# Designing a minibinder against bacterial methylmalonyl-CoA epimerase

The starting design is a 64-residue minibinder with three helices. Helices 1 and 3 lie against largely hydrophobic strands of the target, a bacterial methylmalonyl-CoA epimerase, while acidic side chains meet the basic residues around that patch.

Target sequence: MKTMLIDHLGVAVADIEKALETYADLFGYKLLRGPYDDPTQQARVAFIGSGQEGDVVLELIAPLGDDSHVARTLAKGVSAYHVCYEVEDIEKTLEEFRGKGSIIVSNPVPAVAYDGRRIAWVLTPTRQLTEFVERSAPMDR

Starting binder sequence: NGEEEDRKKLIEVLEEALEKAKEADDDEFDEEDIELLKKYIELYKNKVKDIDIYEVAYLIQVYQ

The predicted pose of the binder on its target:
């Protein structure tokens, strides 16, 4: 039986460093990876969580630059930004999702935060923005 | 081919969102969103690359 695993939950914040302090103080969360600057996505991201195996990971997402879409998201009052799922075959996943009514809004591209593993984005039929990350980077010979 | 179909579907969904935003137009945020929706529809029609998919998704979600 095949089920898709969540890689992280994305949460928009105004300032990574302030958010790191707040989550540590309120929830005891630790910085797990990052911060990373991803200019292609106009975002600065950091991954936080309890540090316990199997527990959920939050991706804090902050604006990078004055025209960042993250800043507009925050201005509209949206804090839960997306769910990312880890997949074995990102291209096959996209085709399956397209066949079931999702719209591919970003085809696979390497991500800085994932050491070259590719990410992609779809809009589901319920109009939820959803991210995929491939489990390993493509082998290119 | 698949990418062209994806683009066409996004334009349709954005046009639907634009009509709903016009029906809801009660404040400055709705007026700004209407202009953004018009902008993104034009960008997709002109096959512009490097579109802000997060803002596009936000607009679609708000006006669905």
């Amino acid at each position: 039986m095949k089920t898709m695993l969540i890689d992280h939950l994305g949460v928009a914040v105004a300032d990574i460093e302030k958010a790191l302090e707040t989550y540590a103080d309120l929830f005891g969360y630790k910085l797990l990876r990052g911060p990373y600057d991803d200019p292609t996505q106009q975002a600065r991201v950091a991954f936080i969580g309890s540090g316990q195996e199997g527990d959920v990971v939050l991706e804090l997402i902050a604006p990078l630059g004055d025209d960042s879409h993250v800043a507009r998201t925050l201005a509209k009052g949206v804090s839960a930004y997306h769910v990312c799922y880890e997949v074995e075959d990102i291209e096959k996943t996209l085709e399956e999702f397209r066949g079931k009514g999702s719209i591919i809004v970003s085809n696979p591209v390497p991500a800085v935060a994932y050491d070259g593993r590719r990410i992609a984005w779809v809009l589901t039929p319920t109009r939820q923005l959803t991210e995929f990350v491939e489990r390993s980077a493509p082998m290119d010979r | 081919n698949g990418e062209e179909e994806d683009r066409k579907k996004l334009i349709e969904v954005l046009e639907e969102a634009l009509e709903k935003a016009k029906e809801a137009d009660d404040d400055e945020f709705d007026e700004e969103d209407i202009e953004l929706l018009k902008k993104y529809i034009e960008l997709y029609k002109n096959k512009v690359k490097d579109i802000d998919i997060y803002e596009v998704a936000y607009l679609i979600q708000v006006y669905q």

All structures and mutation effects described here come from computational prediction, not measurement. Each variant is built on, and compared with, the best design so far. Residues belong to the binder unless identified as the target's.

## 1. L10K/E16Q/E32K

Leu10 rests on target Ile103 and Val105, Glu16 forms a salt bridge with target Arg127, and Glu32 grazes target Lys76. The variant is a poorer predicted binder, with no reliable placement on the target. Putting a charged lysine against hydrophobic side chains is one plausible cause.

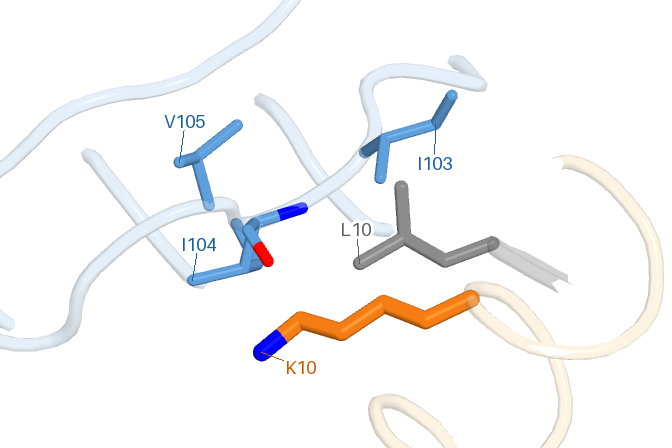
L10K beside target Ile103, Ile104 and Val105, with the old side chain gray, the new one orange and target residues blue. Each close-up shows one of several predicted models, with close polar atoms joined by dashes; some don't hold up in repeat predictions, and the text doesn't count them.

## 2. D6L/E16D/E55Q

Asp6, Glu16 and Glu55 pair with target Arg98, Arg127 and Arg72, respectively. Replacing them is expected to reduce affinity greatly. The binding mode becomes uncertain, perhaps because removing two acids and shortening another weakens the match to these arginines.

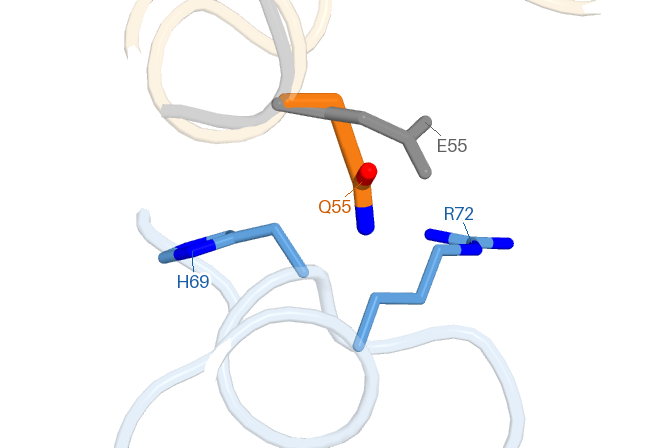
E55Q overlaid on the earlier design's pose, near target His69 and Arg72.

## 3. D52Q/Y54L/I60Y

Asp52 meets target His69 and Arg72, and Ile60 lies against target Leu123 and Arg127. Tyr54 hydrogen-bonds to target Gln41 and nestles among target His69, Tyr81, Trp121 and Leu129. Predicted affinity falls, and no dependable complex emerges. Leucine lacks tyrosine's ring and hydroxyl, which may matter, although the other mutations could equally be responsible.

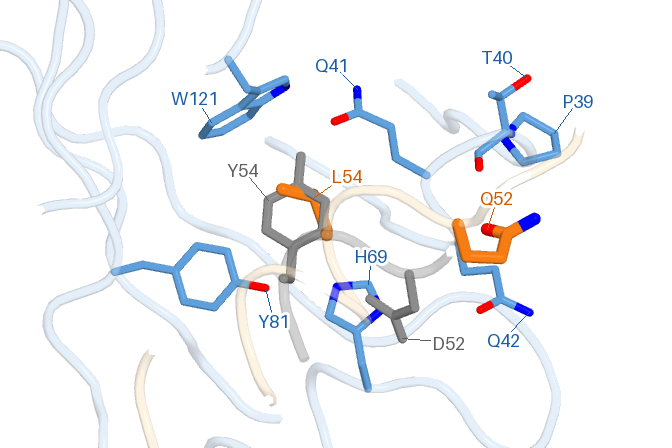
Y54L and D52Q with target residues including Gln41, His69, Tyr81 and Trp121.

## 4. E3D/D6R/I53F

Glu3 skims target Arg98 and Asn107, Asp6 pairs with that arginine, and Ile53 sits on target Val105 and Trp121. This is a far poorer predicted binder. Its contacts are unresolved, but Arg6 could repel target Arg98, and phenylalanine may be too bulky at position 53.

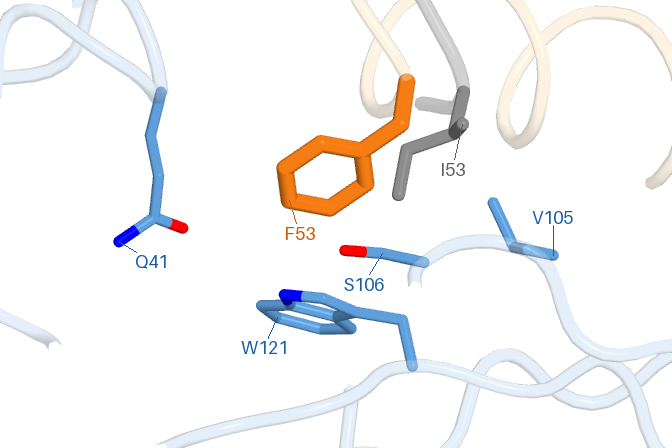
I53F near target Gln41, Val105, Ser106 and Trp121.

## 5. D6E/D33N

Asp6 and Asp33 form salt bridges with target Arg98 and Lys76, respectively. The mutations are expected to reduce affinity and leave the binder's position in doubt. Either side-chain length at position 6 or charge at position 33 may be important.

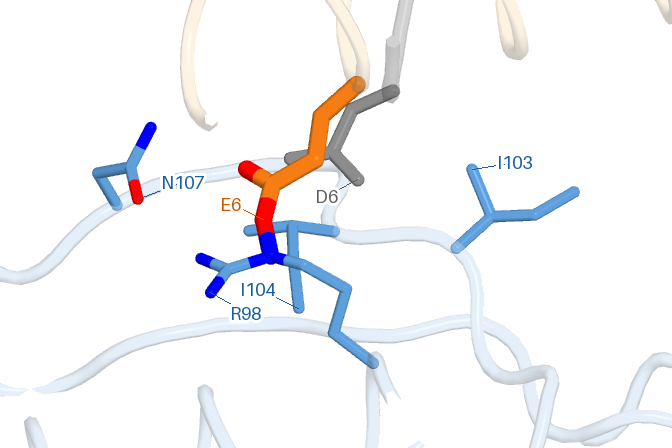
D6E beside target Arg98, Ile103, Ile104 and Asn107.

## 6. E32K/D33R/D52E

Glu32 brushes target Lys76, Asp33 pairs with it, and Asp52 pairs with target Arg72. A poorer predicted binder results, without a trustworthy pose. Turning helix 2 acids into bases probably sets up repulsion with the target's lysine.

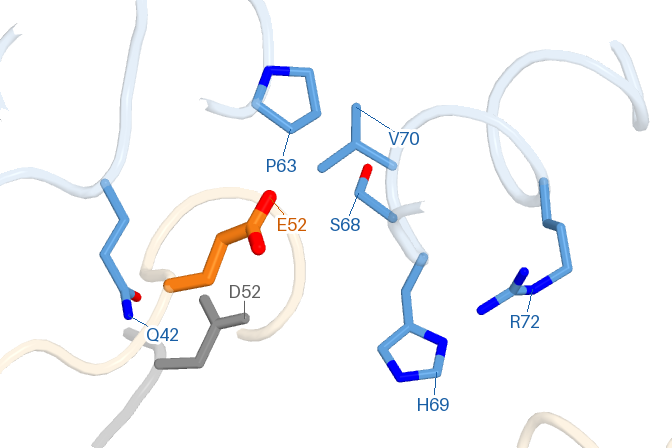
D52E with target residues including Gln42, His69 and Arg72.

## 7. D6I/E55D

Asp6 contacts target Arg98 and Ile104, while Glu55 reaches target Arg72. Affinity is expected to drop, so the starting design stays in place. The new geometry is unclear, but isoleucine cannot form a salt bridge, and the shorter Asp55 may struggle to reach its partner.

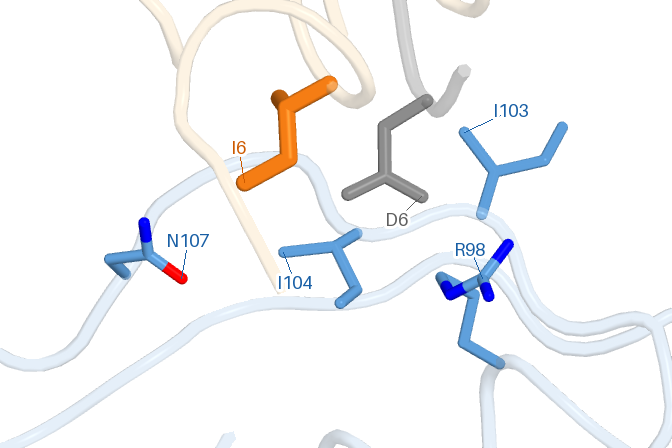
D6I near target Arg98, Ile103, Ile104 and Asn107.

## 8. G2L/K9L/Q64D

Gly2 has only glancing contact with target Arg98, Lys9 lies on target Ile103, and Gln64 rests against target Arg127. The combination is expected to enhance affinity and becomes the best design so far.

Leu2 now covers target Ile104, Val105 and Ser106, and Asp64 adds a salt bridge to target Arg127. Asn1 and Asp6 gain hydrogen bonds to target Asn107. Leu9 only grazes target Ile103, and Tyr54 loses its hydrogen bond to target Gln41. Firmer anchoring of both chain ends plausibly outweighs these losses.

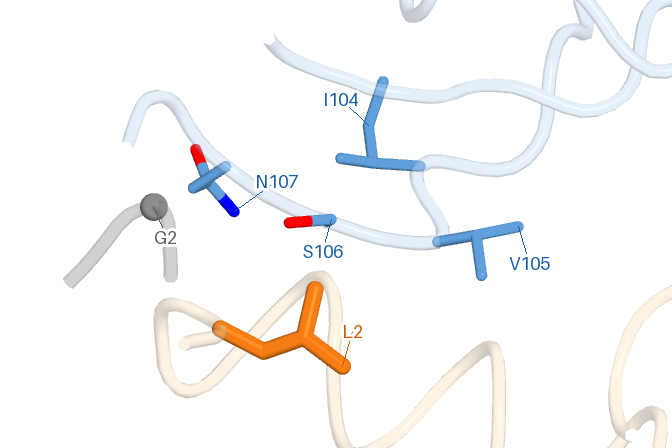
G2L against target Ile104, Val105, Ser106 and Asn107, with the old binder overlaid on the new pose.

## 9. D6L/V62M/D64W

Asp6 engages target Arg98, Ile104 and Asn107, Val62 touches target Lys76 and Val78, and Asp64 pairs with target Arg127. Predicted affinity drops sharply, and the binder cannot be placed reliably. Exchanging arginine-facing acids for hydrophobic groups is a likely contributor.

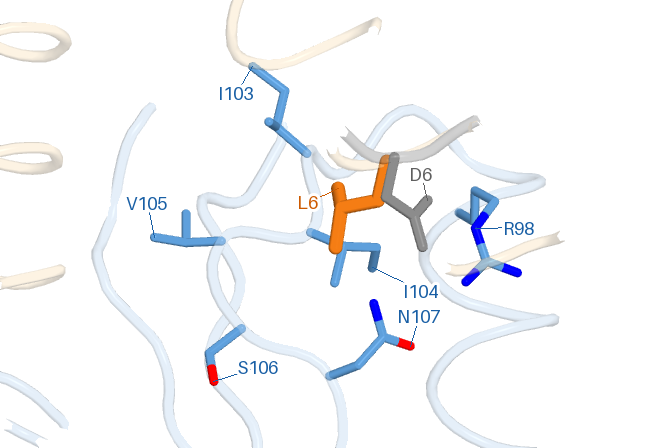
D6L overlaid on the earlier design's pose, with target residues including Arg98, Ile104 and Asn107.

## 10. L9M/V13I/E55Q

Leu9 lightly touches target Ile103, Val13 rests on it, and Glu55 meets target His69 and Arg72. Predicted affinity is essentially unchanged, and the mutations are not kept. Met9 has no stable contact, Ile13 stays on target Ile103, and Leu2 and Asp64 lose some packing. Gln55 retains target His69 but gives up the salt bridge, suggesting that this pairing is dispensable here.

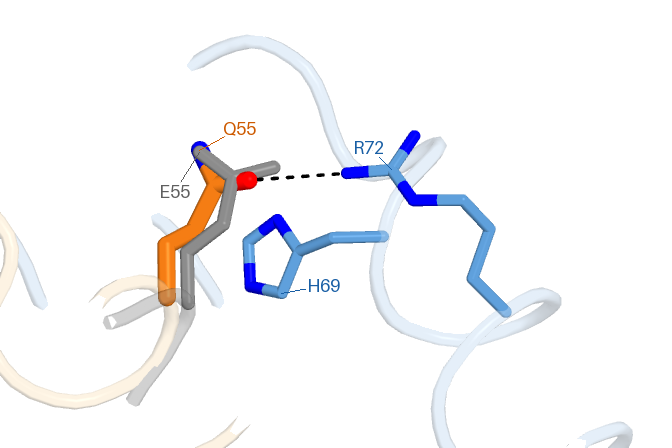
E55Q beside target His69 and Arg72.

## 11. L36V/D50Y/Q61M

Leu36 skims target Arg72, and Asp50 touches target Thr40. Gln61 contacts target Val78 and Leu123 and hydrogen-bonds to the backbone of target Arg127. The variant is a comparable predicted binder and is set aside. Tyr50 also reaches target Gln42, and Tyr54 gains target Ala80 and His82, while Met61 lies on target Arg127 without the hydrogen bond. Gains and losses may cancel.

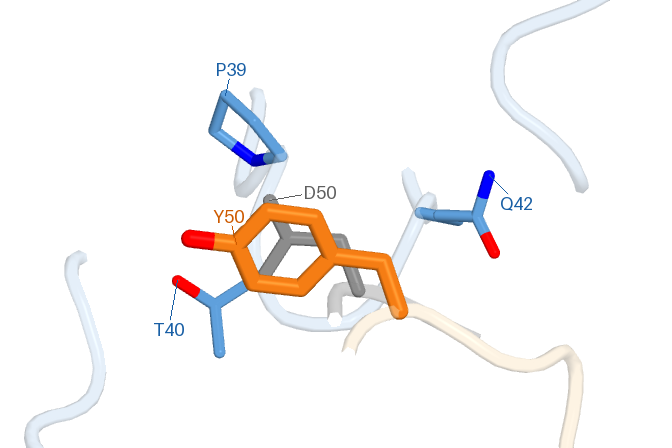
D50Y near target Pro39, Thr40 and Gln42.

## 12. E23A/A57L/Q61W

Glu23 makes no lasting target contact, Ala57 faces target Leu123 and Leu129, and Gln61 bonds to the backbone of target Arg127. This is a better predicted binder, and all three mutations carry forward.

Leu57 reaches target Val105, Trp121 and Leu129, and Trp61 settles on target Ala80 and Leu129. Ala23 remains uninvolved. The larger side chains sit a helical turn apart and probably fill the hydrophobic patch more completely, although their contributions cannot be separated.

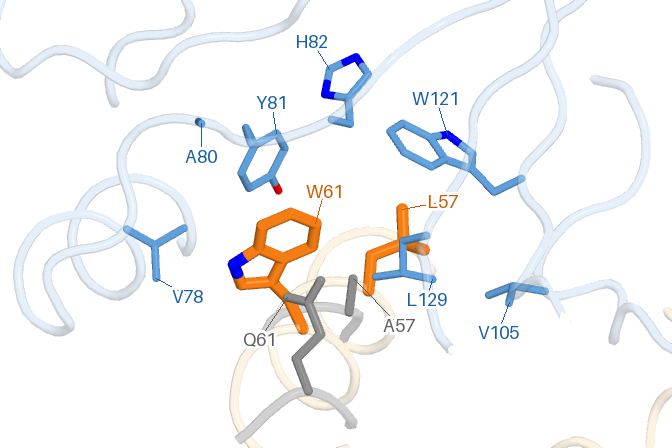
Q61W and A57L with target residues including Ala80, Val105, Trp121 and Leu129.

## 13. E4D/L37F

Neither Glu4 in helix 1 nor Leu37 in helix 2 consistently touches the target. The pair of mutations is expected to enhance affinity and joins the best design so far. Asp4 and Phe37 also stay off the target, so contacts do not explain the gain.

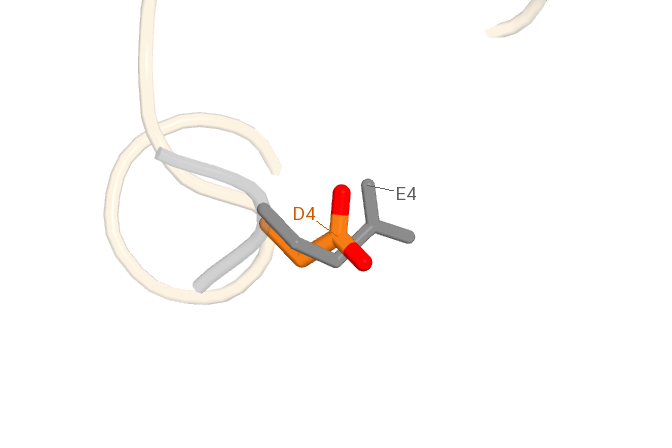
E4D, with no target residue close enough to draw.

## 14. D30E/L57V

Asp30, in a loop, pairs with target Lys76, while Leu57 lies against target Val105, Trp121 and Leu129. The result is a much poorer predicted binder. Glu30 loses the salt bridge, and Val57 only skims target Val105 and Leu129. Both mutations preserve chemical character, so the loss likely reflects side-chain length and shape at one or both sites.

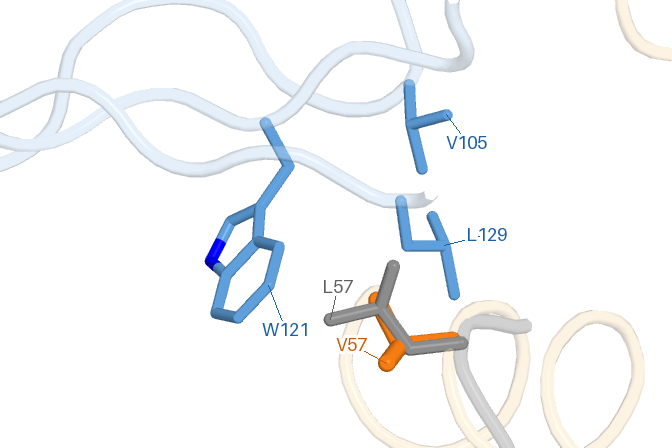
L57V beside target Val105, Trp121 and Leu129.

## 15. L57W/Y63W/D64W

Leu57 occupies the hydrophobic patch, Tyr63 brushes target Lys76, and Asp64 pairs with target Arg127. These mutations are expected to reduce affinity substantially.

The binder shifts, with Trp57 meeting target Ala80, Leu123, Leu129 and the Arg127 backbone. Trp64 lies on target Ile103 and Arg127, Trp63 has no stable contact, and the salt bridges from positions 16, 30 and 64 disappear. The added bulk may push the binder out of alignment.

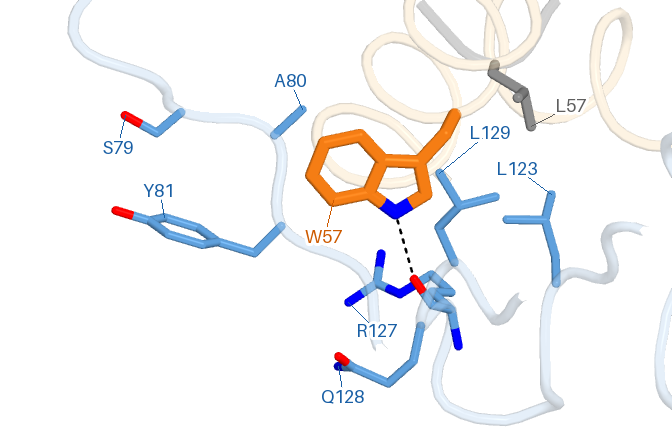
L57W with target residues including Ala80, Leu123, Arg127 and Leu129.

## 16. L2A/L10A/D64Q

Leu2 covers target Ile104, Leu10 covers target Val105, and Asp64 bridges to target Arg127. Predicted affinity falls steeply, with no well-defined complex. Trimming the leucines probably removes useful hydrophobic packing, and glutamine cannot replace the lost charge.

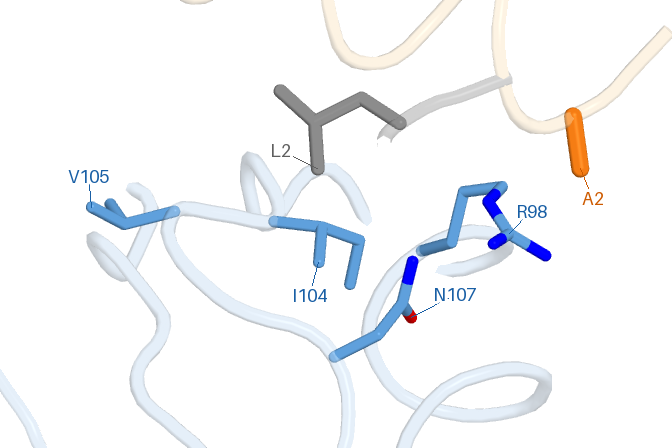
L2A overlaid on the earlier design's pose, near target Arg98, Ile104, Val105 and Asn107.

## 17. L2E/E16L/D30R

Leu2 rests on target Ile104, while Glu16 and Asp30 pair with target Arg127 and Lys76, respectively. The variant is a far poorer predicted binder.

Glu2 pairs with target Arg98 but sits near the like-charged target Glu95. Leu16 and Arg30 lose their predecessors' salt bridges, though Asp27 picks up target Lys76. The new pairings apparently fail to offset the lost interactions and possible repulsion.

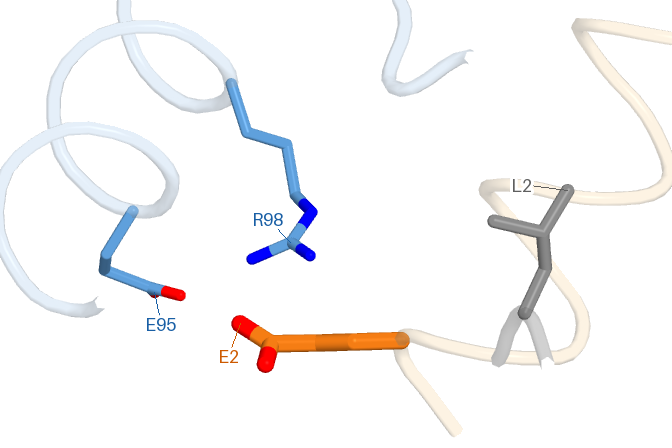
L2E near target Glu95 and Arg98, with the old binder overlaid on the new pose.

## 18. L2S/V13I/W61Q

Leu2 touches target Ile104, Val13 touches target Leu123, and Trp61 spans target Ala80, His82, Trp121 and Leu129. A large reduction in affinity is expected. Ser2 moves to target Arg98, Ile13 adds target Ile103, and Gln61 keeps only target Leu129. Since V13I also appears in the neutral variant 10, lost packing at position 2, 61 or both is the likelier cause.

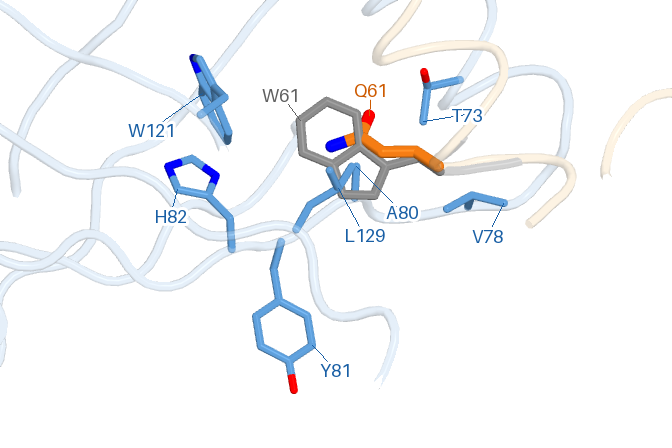
W61Q with target residues including Ala80, His82, Trp121 and Leu129.

## Final design

The best design overall is variant 13, a far better predicted binder than the start. It carries G2L/E4D/K9L/E23A/L37F/A57L/Q61W/Q64D.

Final binder sequence: NLEDEDRKLLIEVLEEALEKAKAADDDEFDEEDIELFKKYIELYKNKVKDIDIYEVLYLIWVYD

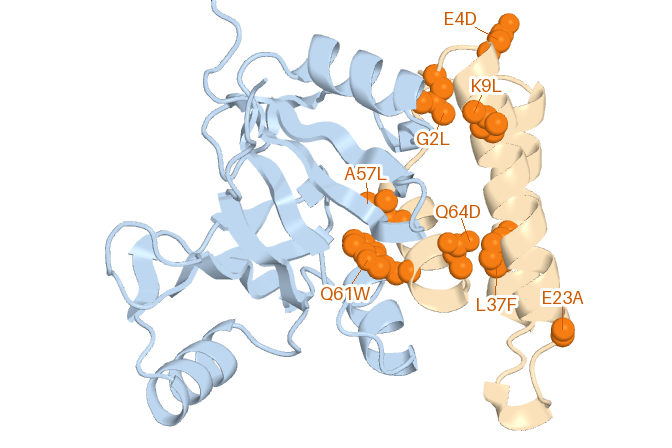
The final complex, with the target pale blue, the binder pale orange and side chains that differ from the start as orange spheres.

## What this target wants from a binder

The predictions favor a closely fitted hydrophobic center with acids around it, although mutations come in groups and individual roles remain inferences. On helix 3, medium-sized Leu57 and aromatic Trp61 together cover target Ala80, His82, Val105, Trp121 and Leu129, with Ile53, Tyr54 and Tyr58 packing nearby. Aliphatic Leu2 and Leu10 extend the coverage over target Ile104 and Val105.

Around the edge, the favored design pairs Asp6 with target Arg98, Glu16 and Asp64 with target Arg127, and Asp30 and Asp33 with target Lys76. Every variant replacing Asp6 is a poorer predicted binder, even with glutamate there, whereas Glu55 appears more tolerant.

The predictions argue against small or polar residues at positions 2 and 10, either shrinking or greatly enlarging Leu57, and placing basic or hydrophobic side chains where acids meet the target's basic rim.